Researcher: The target is a DUF2017 family protein from Gryllotalpicola: MARIKTTRDGRVSAEFDTVERDMLAQLTNELIDLLTQTDAGPDVAADPSLPRDPALERLLPDAYRDDAESAAEFRRFTEDDLVALKTGNALALARAAAASGAIVLEESEVLPWLRTITDLRLALATRLGIETDDDEGSDAPELASAKAAYWWLGELQERLIRAL

The starting antibody Fv, with its heavy (HC) and light (LC) chains each numbered sequentially, is: VH: QVQLVQSGAEVKKPGASVKVSCKASGYTFTRNVMHWVRQAPGQGLEWMGYIEPEDGETKYNEKFRGKATMTSDTSASTAYMELSSLRSDDTAVYYCARGGQGRGDFNYWGQGTTVTVSS VL: DIVMTQSPSTLSASVGDRVTITCKASQDKPVLLAWYQQKPGKAPKLLISDSSILQSGVPSRFSGSGSGTEFTLTISSLQPDDFATYFCQQIPREIYTFGQGTKLEIK

The predicted pose of the binder on its target:
């Protein structure tokens, strides 16, 4: 289990073992691939008959849900900015996964981690059929690793919040 | 389905104590932190503190330190909050609320327990 | 400690109106901000996490935004079910501070 502490000067220290670092690296890379492969770009936004990964709908929600034409137009205009923001946050966590030893963060540097963990959990929840915090998700054996990662990320996020 | 069911209303005299219970069902009780929130009549919400059921760790809002004591019984999936040395300004509705896994916000709430302190 | 100040304290509005409620933090510190709805005699209900993340089952007419010290809750077209008291809550810090509430009344 990751070691999360508040330092004497009010910063946050995080230390991951090798297994945890490998898992974070894999998960953050998968999230970045999902976001930057936003299959759809403008073409899927303009053609609603083309399938889009359901995880992207949860990560990149429409601002104009009540108007499909406006939602498509909004998605094209602002979605690239949102993808860039989420990708930047994910890279911050990925760099931490690459580091050996303890990582010390300013308070403001913890927020990108918290937001990336939220995004990771949304993507995993989609694969697991989890729609609310209390859905147990699929018990399919091939999803056991995803389910374990989902719960581990939740505990990590809670520890980070309490350390601030 | 997650449910938090609290004990019934209490009427107490000043100087007494009261213990409010919050029975959880529909999830693994030790997986989530349990918070307590106060709402005095006609007033807003005040966070009182939390307990981690897994290890019994507590954290209190300084305003309620010495007033409130939070415990849990994991075998009964029940959290408790005891208020001591009651005064009339302790009259309020007391809620238990479950912290969301990893978000820190309160996604499920008990129905509330009214504690009335009067002579 | 961070104080969360909501404005207005009371807001009168009609069905169909667009309404905005503001929550200001007394310090420019990183926060995860939540919004709750409370109807008389009922427990609060979580609407929005982390300033803008809408909770499952919450109507899409609700939205949240903000950063730094100022956060807003917007209802794009007010419905009868939306007349309630709304609370903001800051989350990362050692205490979980609520705003004082905004009562949204008909007319």

Modeller: All structures and changes in binding here are computed predictions, not measurements.

Researcher: What does HC Gln101 to Phe, in CDR-H3, do?

Modeller: It ranks higher than the start and becomes the reference, the design that further edits build on. Gln lies against target Trp151 and Gly154, with a backbone hydrogen bond to Arg121. Phe loses that bond but extends the packing to target Glu155 and Glu158, suggesting that a broad ring suits this helix face. Elsewhere, LC Lys29 gains a salt bridge to target Glu107, while HC Tyr108 loses its hydrogen bond to target Asp134.

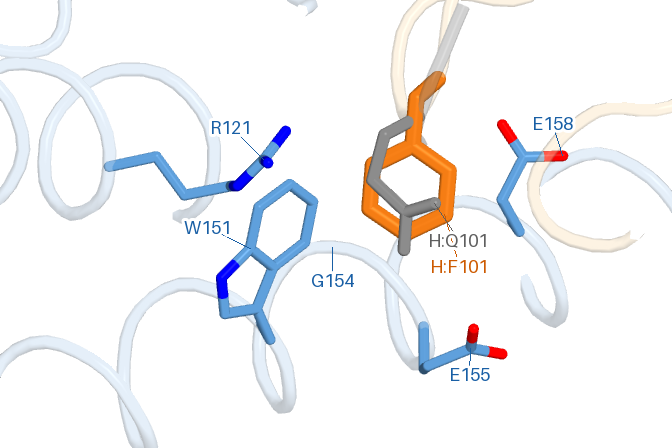
HC Gln101 to Phe, with the old side chain gray, the new one orange, and target residues including Trp151 and Gly154 blue. In every panel, a dashed line is a polar contact in that particular model; some don't hold up in repeat predictions, and the text doesn't count them.

Researcher: And HC Phe101 to Lys with HC Gly102 to Tyr?

Modeller: That variant is far inferior by the score. It has no reliable docked structure, so the new contacts are unknown. Removing the ring may cost packing, and Tyr may disturb the backbone hydrogen bonds from HC Gly102 to target Gln157 and Glu158.

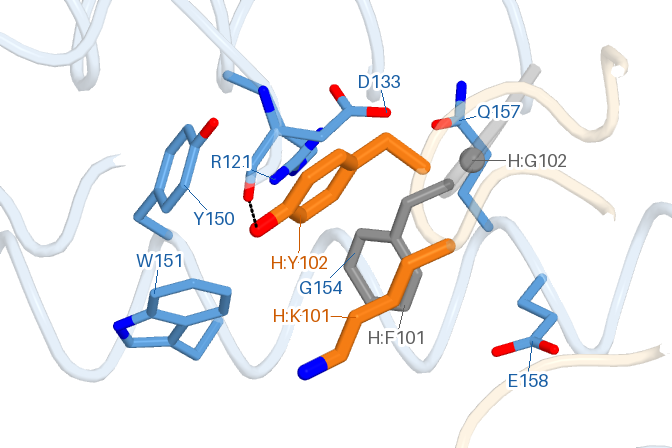
HC Phe101 to Lys and HC Gly102 to Tyr, with target Trp151, Gln157 and Glu158.

Researcher: What about HC Phe101 to Arg, plus LC Pro30 to His in CDR-L1?

Modeller: It ranks far lower, and its placement on the target is uncertain. In the reference, LC Pro30 rests against target Glu107 and Leu111. Two packing residues give way to more polar ones at once, so neither edit can be blamed alone.

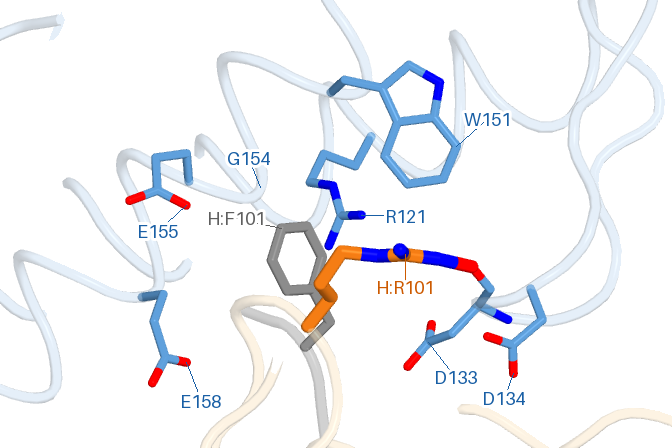
HC Phe101 to Arg, with target Arg121, Trp151 and Glu158.

Researcher: How does LC Arg93 to Lys, in CDR-L3, fare?

Modeller: It ranks about level, and the reference keeps Arg. Both side chains form a salt bridge with target Glu107 and lie against Glu107 and Leu164, so either positive residue seems to serve. The bridge from LC Lys29 to target Glu107 disappears without evident cost.

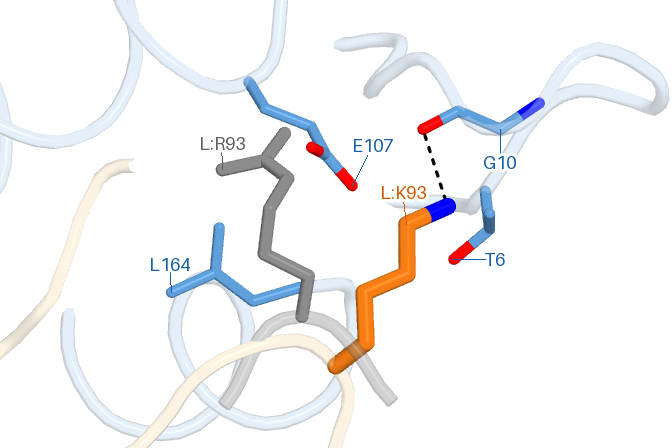
LC Arg93 to Lys, with target Glu107 and Leu164.

Researcher: What comes of HC Val33 to Trp, in CDR-H1, with HC Phe101 to Leu?

Modeller: The pair underperforms badly in silico, yielding no dependable pose. HC Val33 only grazes target Glu158 and Arg162 in the reference, but that need not mean there is room for Trp. Crowding there, reduced packing from Leu, or both could be responsible.

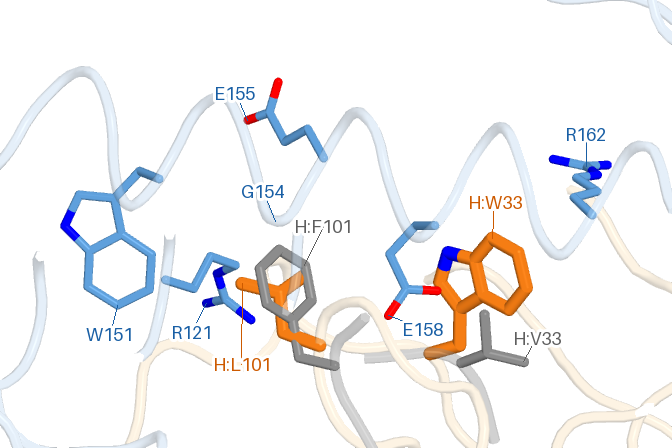
HC Val33 to Trp and HC Phe101 to Leu, with target Trp151, Glu158 and Arg162.

Researcher: And HC Arg31 to Gly, also in CDR-H1?

Modeller: This edit is computed to be unfavorable. Arg pairs with Glu136 in a target loop and leans on target Trp151, whereas Gly makes no lasting contact. HC Phe101 and Gly102 also lose their contacts with target Glu158, so Arg may help seat the neighboring CDR. A new salt bridge from HC Glu57 to target Arg162 apparently does not compensate.

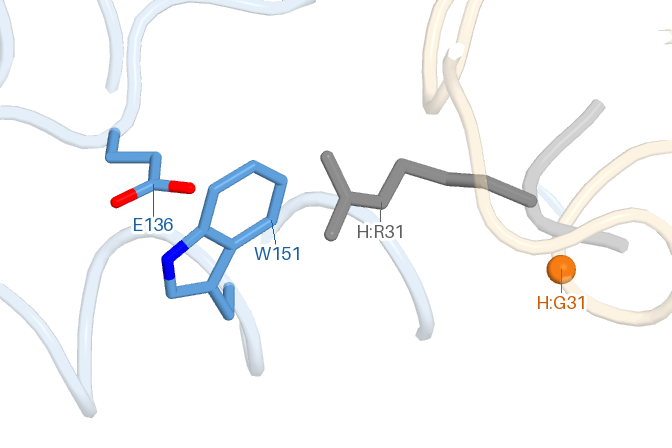
HC Arg31 to Gly, with target Glu136 and Trp151.

Researcher: What happens with HC Arg98 to Glu, in CDR-H3?

Modeller: It ranks far below the reference. Arg forms a salt bridge with target Asp134, in a loop that also carries Asp133. Glu would remove that pairing and probably repel the acidic loop, although there is no trustworthy pose to confirm it.

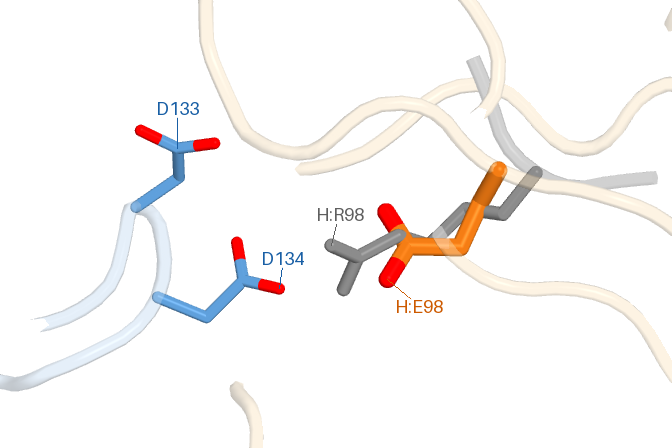
HC Arg98 to Glu, with target Asp133 and Asp134.

Researcher: How about HC Gly102 to Lys, with LC Pro92 to Tyr in CDR-L3?

Modeller: By the score, it is inferior. LC Pro92 only brushes target Leu164, while Tyr packs against and hydrogen bonds to target Glu107. However, HC Lys102 merely skims target Gln157 and Ile161, without the backbone hydrogen bonds that Gly makes. The HC Arg31 salt bridge and some packing by HC Phe101 and LC Leu32 go too. These losses seem to outweigh the gains in CDR-L3, though the two edits cannot be separated.

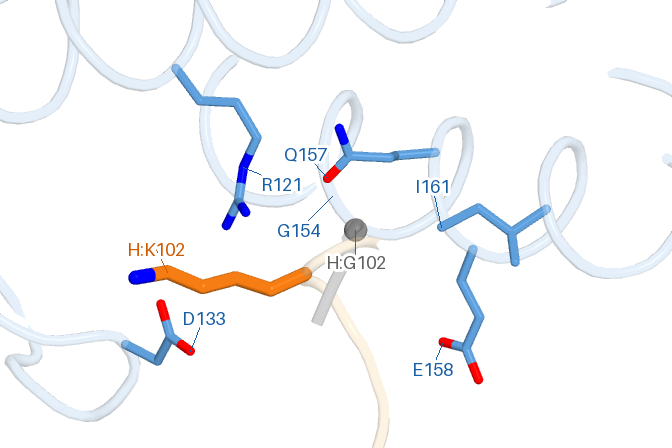
HC Gly102 to Lys, with target Gln157, Glu158 and Ile161.

Researcher: And HC Phe101 to Tyr with HC Gly102 to Asn?

Modeller: Together they are computed to be strongly unfavorable, and the binder cannot be placed with confidence. Keeping an aromatic ring is evidently not enough. The added hydroxyl may fit poorly, or the loop may need the small size and backbone freedom of Gly.

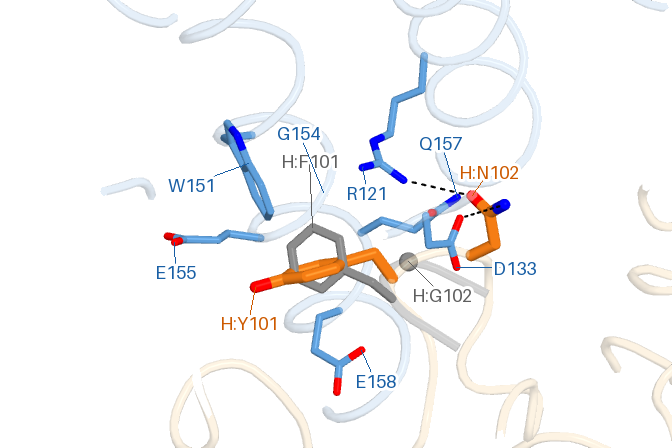
HC Phe101 to Tyr and HC Gly102 to Asn, with target Trp151, Gln157 and Glu158.

Researcher: What does LC Pro30 to Val do?

Modeller: It underperforms in silico. Pro sits against target Glu107 and Leu111, while Val hardly reaches Leu111 and Arg115. Salt bridges from LC Asp50 to target Arg115 and from HC Arg31 to target Glu136 vanish, although CDR-H3 gains contacts with target Asp133. Such scattered changes suggest that the rigid Pro helps set how the whole Fv sits.

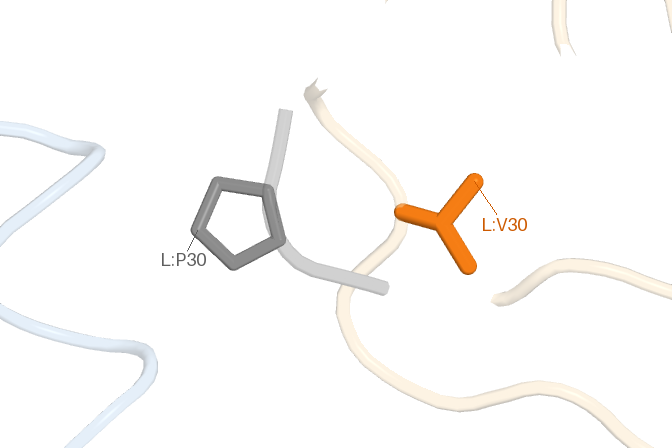
LC Pro30 to Val, with the old binder overlaid on the new pose and no target residue near enough to draw.

Researcher: How does HC Asn107 to Asp, in CDR-H3, compare?

Modeller: It is superior by the score and is carried forward in the reference. Asn hydrogen bonds to target Asp133, whereas Asp puts a negative charge near that same acidic residue. This would ordinarily be a penalty, so the contacts do not explain the result.

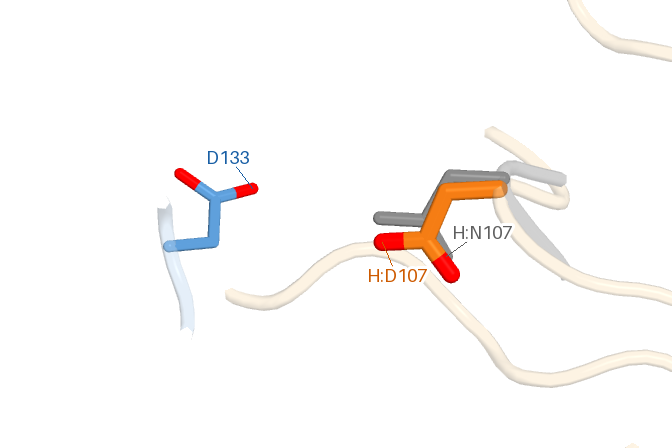
HC Asn107 to Asp, with target Asp133.

Researcher: What about HC Phe101 to Leu on its own?

Modeller: That variant ranks lower. In the current reference, Phe covers target Arg121, Trp151, Gly154, Glu155 and Glu158. Leu retains part of this footprint but gives up Arg121 and Glu155. Since both side chains are hydrophobic, the ring's breadth and flatness probably matter, especially where target Gly154 leaves the helix surface open.

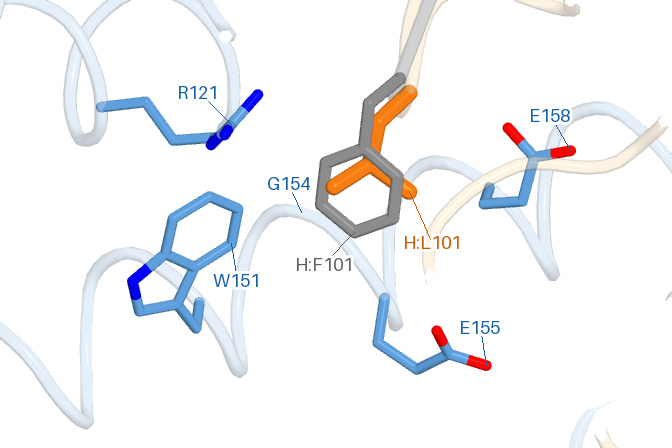
HC Phe101 to Leu, with target Arg121, Trp151, Gly154, Glu155 and Glu158.

Researcher: And HC Phe101 to Leu combined with HC Glu52 to Asn, in CDR-H2?

Modeller: The combination is far inferior by the score. Leu packs as it does alone, but Asn scarcely meets target Arg162, where Glu provides both packing and a salt bridge. The drop exceeds that for Leu alone, pointing to a role for the negative charge at HC position 52, even though HC Glu57 picks up a bridge to the same Arg.

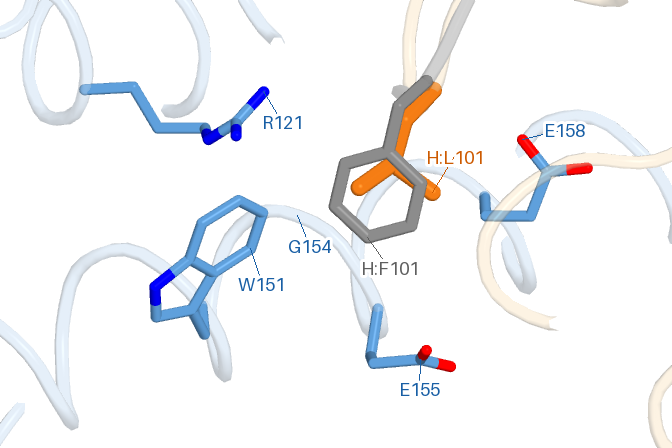
HC Phe101 to Leu in the paired variant, with target Trp151, Gly154 and Glu158.

Researcher: What comes of HC Glu52 to Asp with LC Pro92 to Arg?

Modeller: This variant outperforms the reference in silico and replaces it. The shorter Asp loses packing against target Arg162 but keeps the salt bridge, while HC Glu57 adds another and LC Glu94 settles against that Arg. LC Pro92 only brushes target Ile161 and Leu164, whereas Arg forms a salt bridge with target Glu107. LC Leu32 also gains packing with target Leu164. Better charge matching at both sites is a plausible cause, but neither edit earns the credit alone.

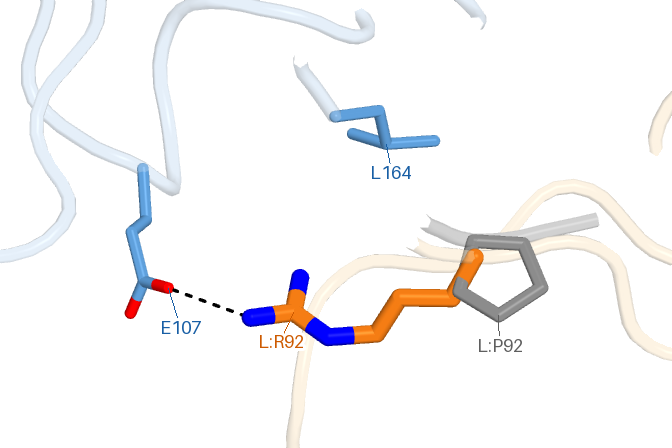
LC Pro92 to Arg, with target Glu107 and Leu164.

Researcher: How about HC Arg98 to Lys with HC Phe101 to Thr?

Modeller: The pair is computed to be unfavorable. Lys preserves the salt bridge to target Asp134, while the small Thr makes only glancing contact with the surface Phe covers. LC Leu32 also trades target Leu164 for Leu114. Lost aromatic packing would fit the result, though a contribution from Lys cannot be excluded.

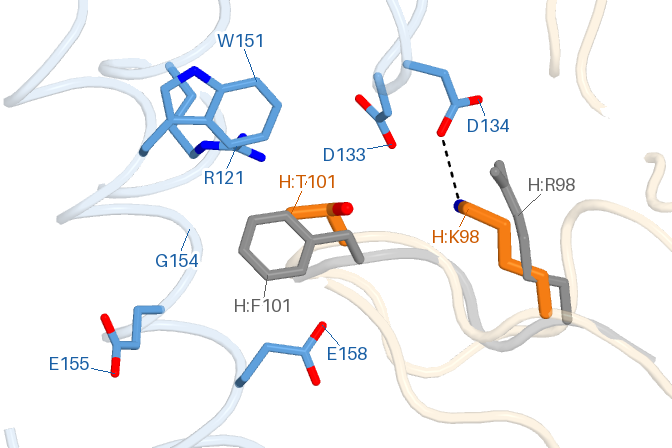
HC Arg98 to Lys and HC Phe101 to Thr, with target Asp134, Trp151 and Gly154.

Researcher: And HC Gly102 to Arg with LC Glu94 to Tyr, in CDR-L3?

Modeller: It ranks far lower, with no reliable bound arrangement. In the reference, the HC Gly102 backbone hydrogen bonds to target Glu158, and LC Glu94 lies against target Arg162. A long side chain replacing Gly may crowd the helix, and Tyr removes an acid beside a positive residue. Either could contribute.

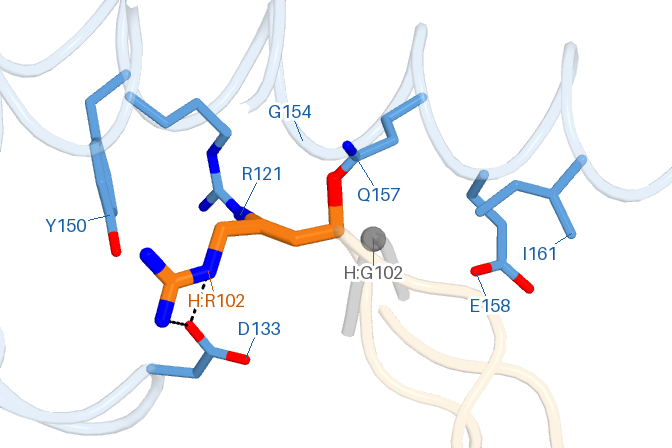
HC Gly102 to Arg, with target Gln157, Glu158 and Ile161.

Researcher: Which design ranks highest overall?

Modeller: The one carrying HC Glu52 to Asp, HC Gln101 to Phe, HC Asn107 to Asp and LC Pro92 to Arg. It ranks far above the start, and its interface is predicted with confidence.

Its sequence is: VH: QVQLVQSGAEVKKPGASVKVSCKASGYTFTRNVMHWVRQAPGQGLEWMGYIDPEDGETKYNEKFRGKATMTSDTSASTAYMELSSLRSDDTAVYYCARGGFGRGDFDYWGQGTTVTVSS VL: DIVMTQSPSTLSASVGDRVTITCKASQDKPVLLAWYQQKPGKAPKLLISDSSILQSGVPSRFSGSGSGTEFTLTISSLQPDDFATYFCQQIRREIYTFGQGTKLEIK

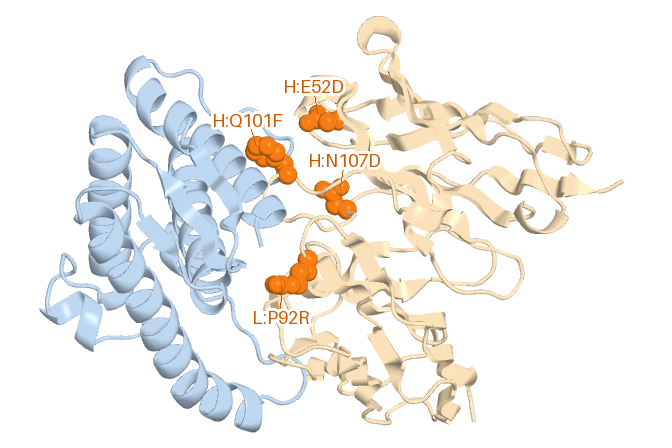
The whole final complex, with the target pale blue, the binder pale orange, and side chains that differ from the start as orange spheres.

Researcher: So what does this target want from a binder?

Modeller: The predictions favor Phe at HC position 101, spread over the helix around target Trp151 and Gly154, next to HC Gly102, whose backbone bonds to target Glu158. LC Pro30 and Leu32 supply further packing around target Leu111.

Around that packing, they favor complementary charges. HC Arg31, Arg98 and Arg103 meet target Glu136, Asp134 and Asp133, respectively. LC Lys29, Arg92 and Arg93 surround target Glu107, with Lys about as good at LC position 93. Acidic HC Asp52 and Glu57 face target Arg162, and LC Asp50 faces target Arg115. HC Asp107 is the unexplained exception, favored despite a nearby like charge.

They argue against a smaller side chain at HC position 101, stripping or reversing the charges at HC positions 31, 52 and 98, and Val in place of LC Pro30. Replacing HC Gly102 also looks risky: every variant that does so ranks lower, although each carries a second edit.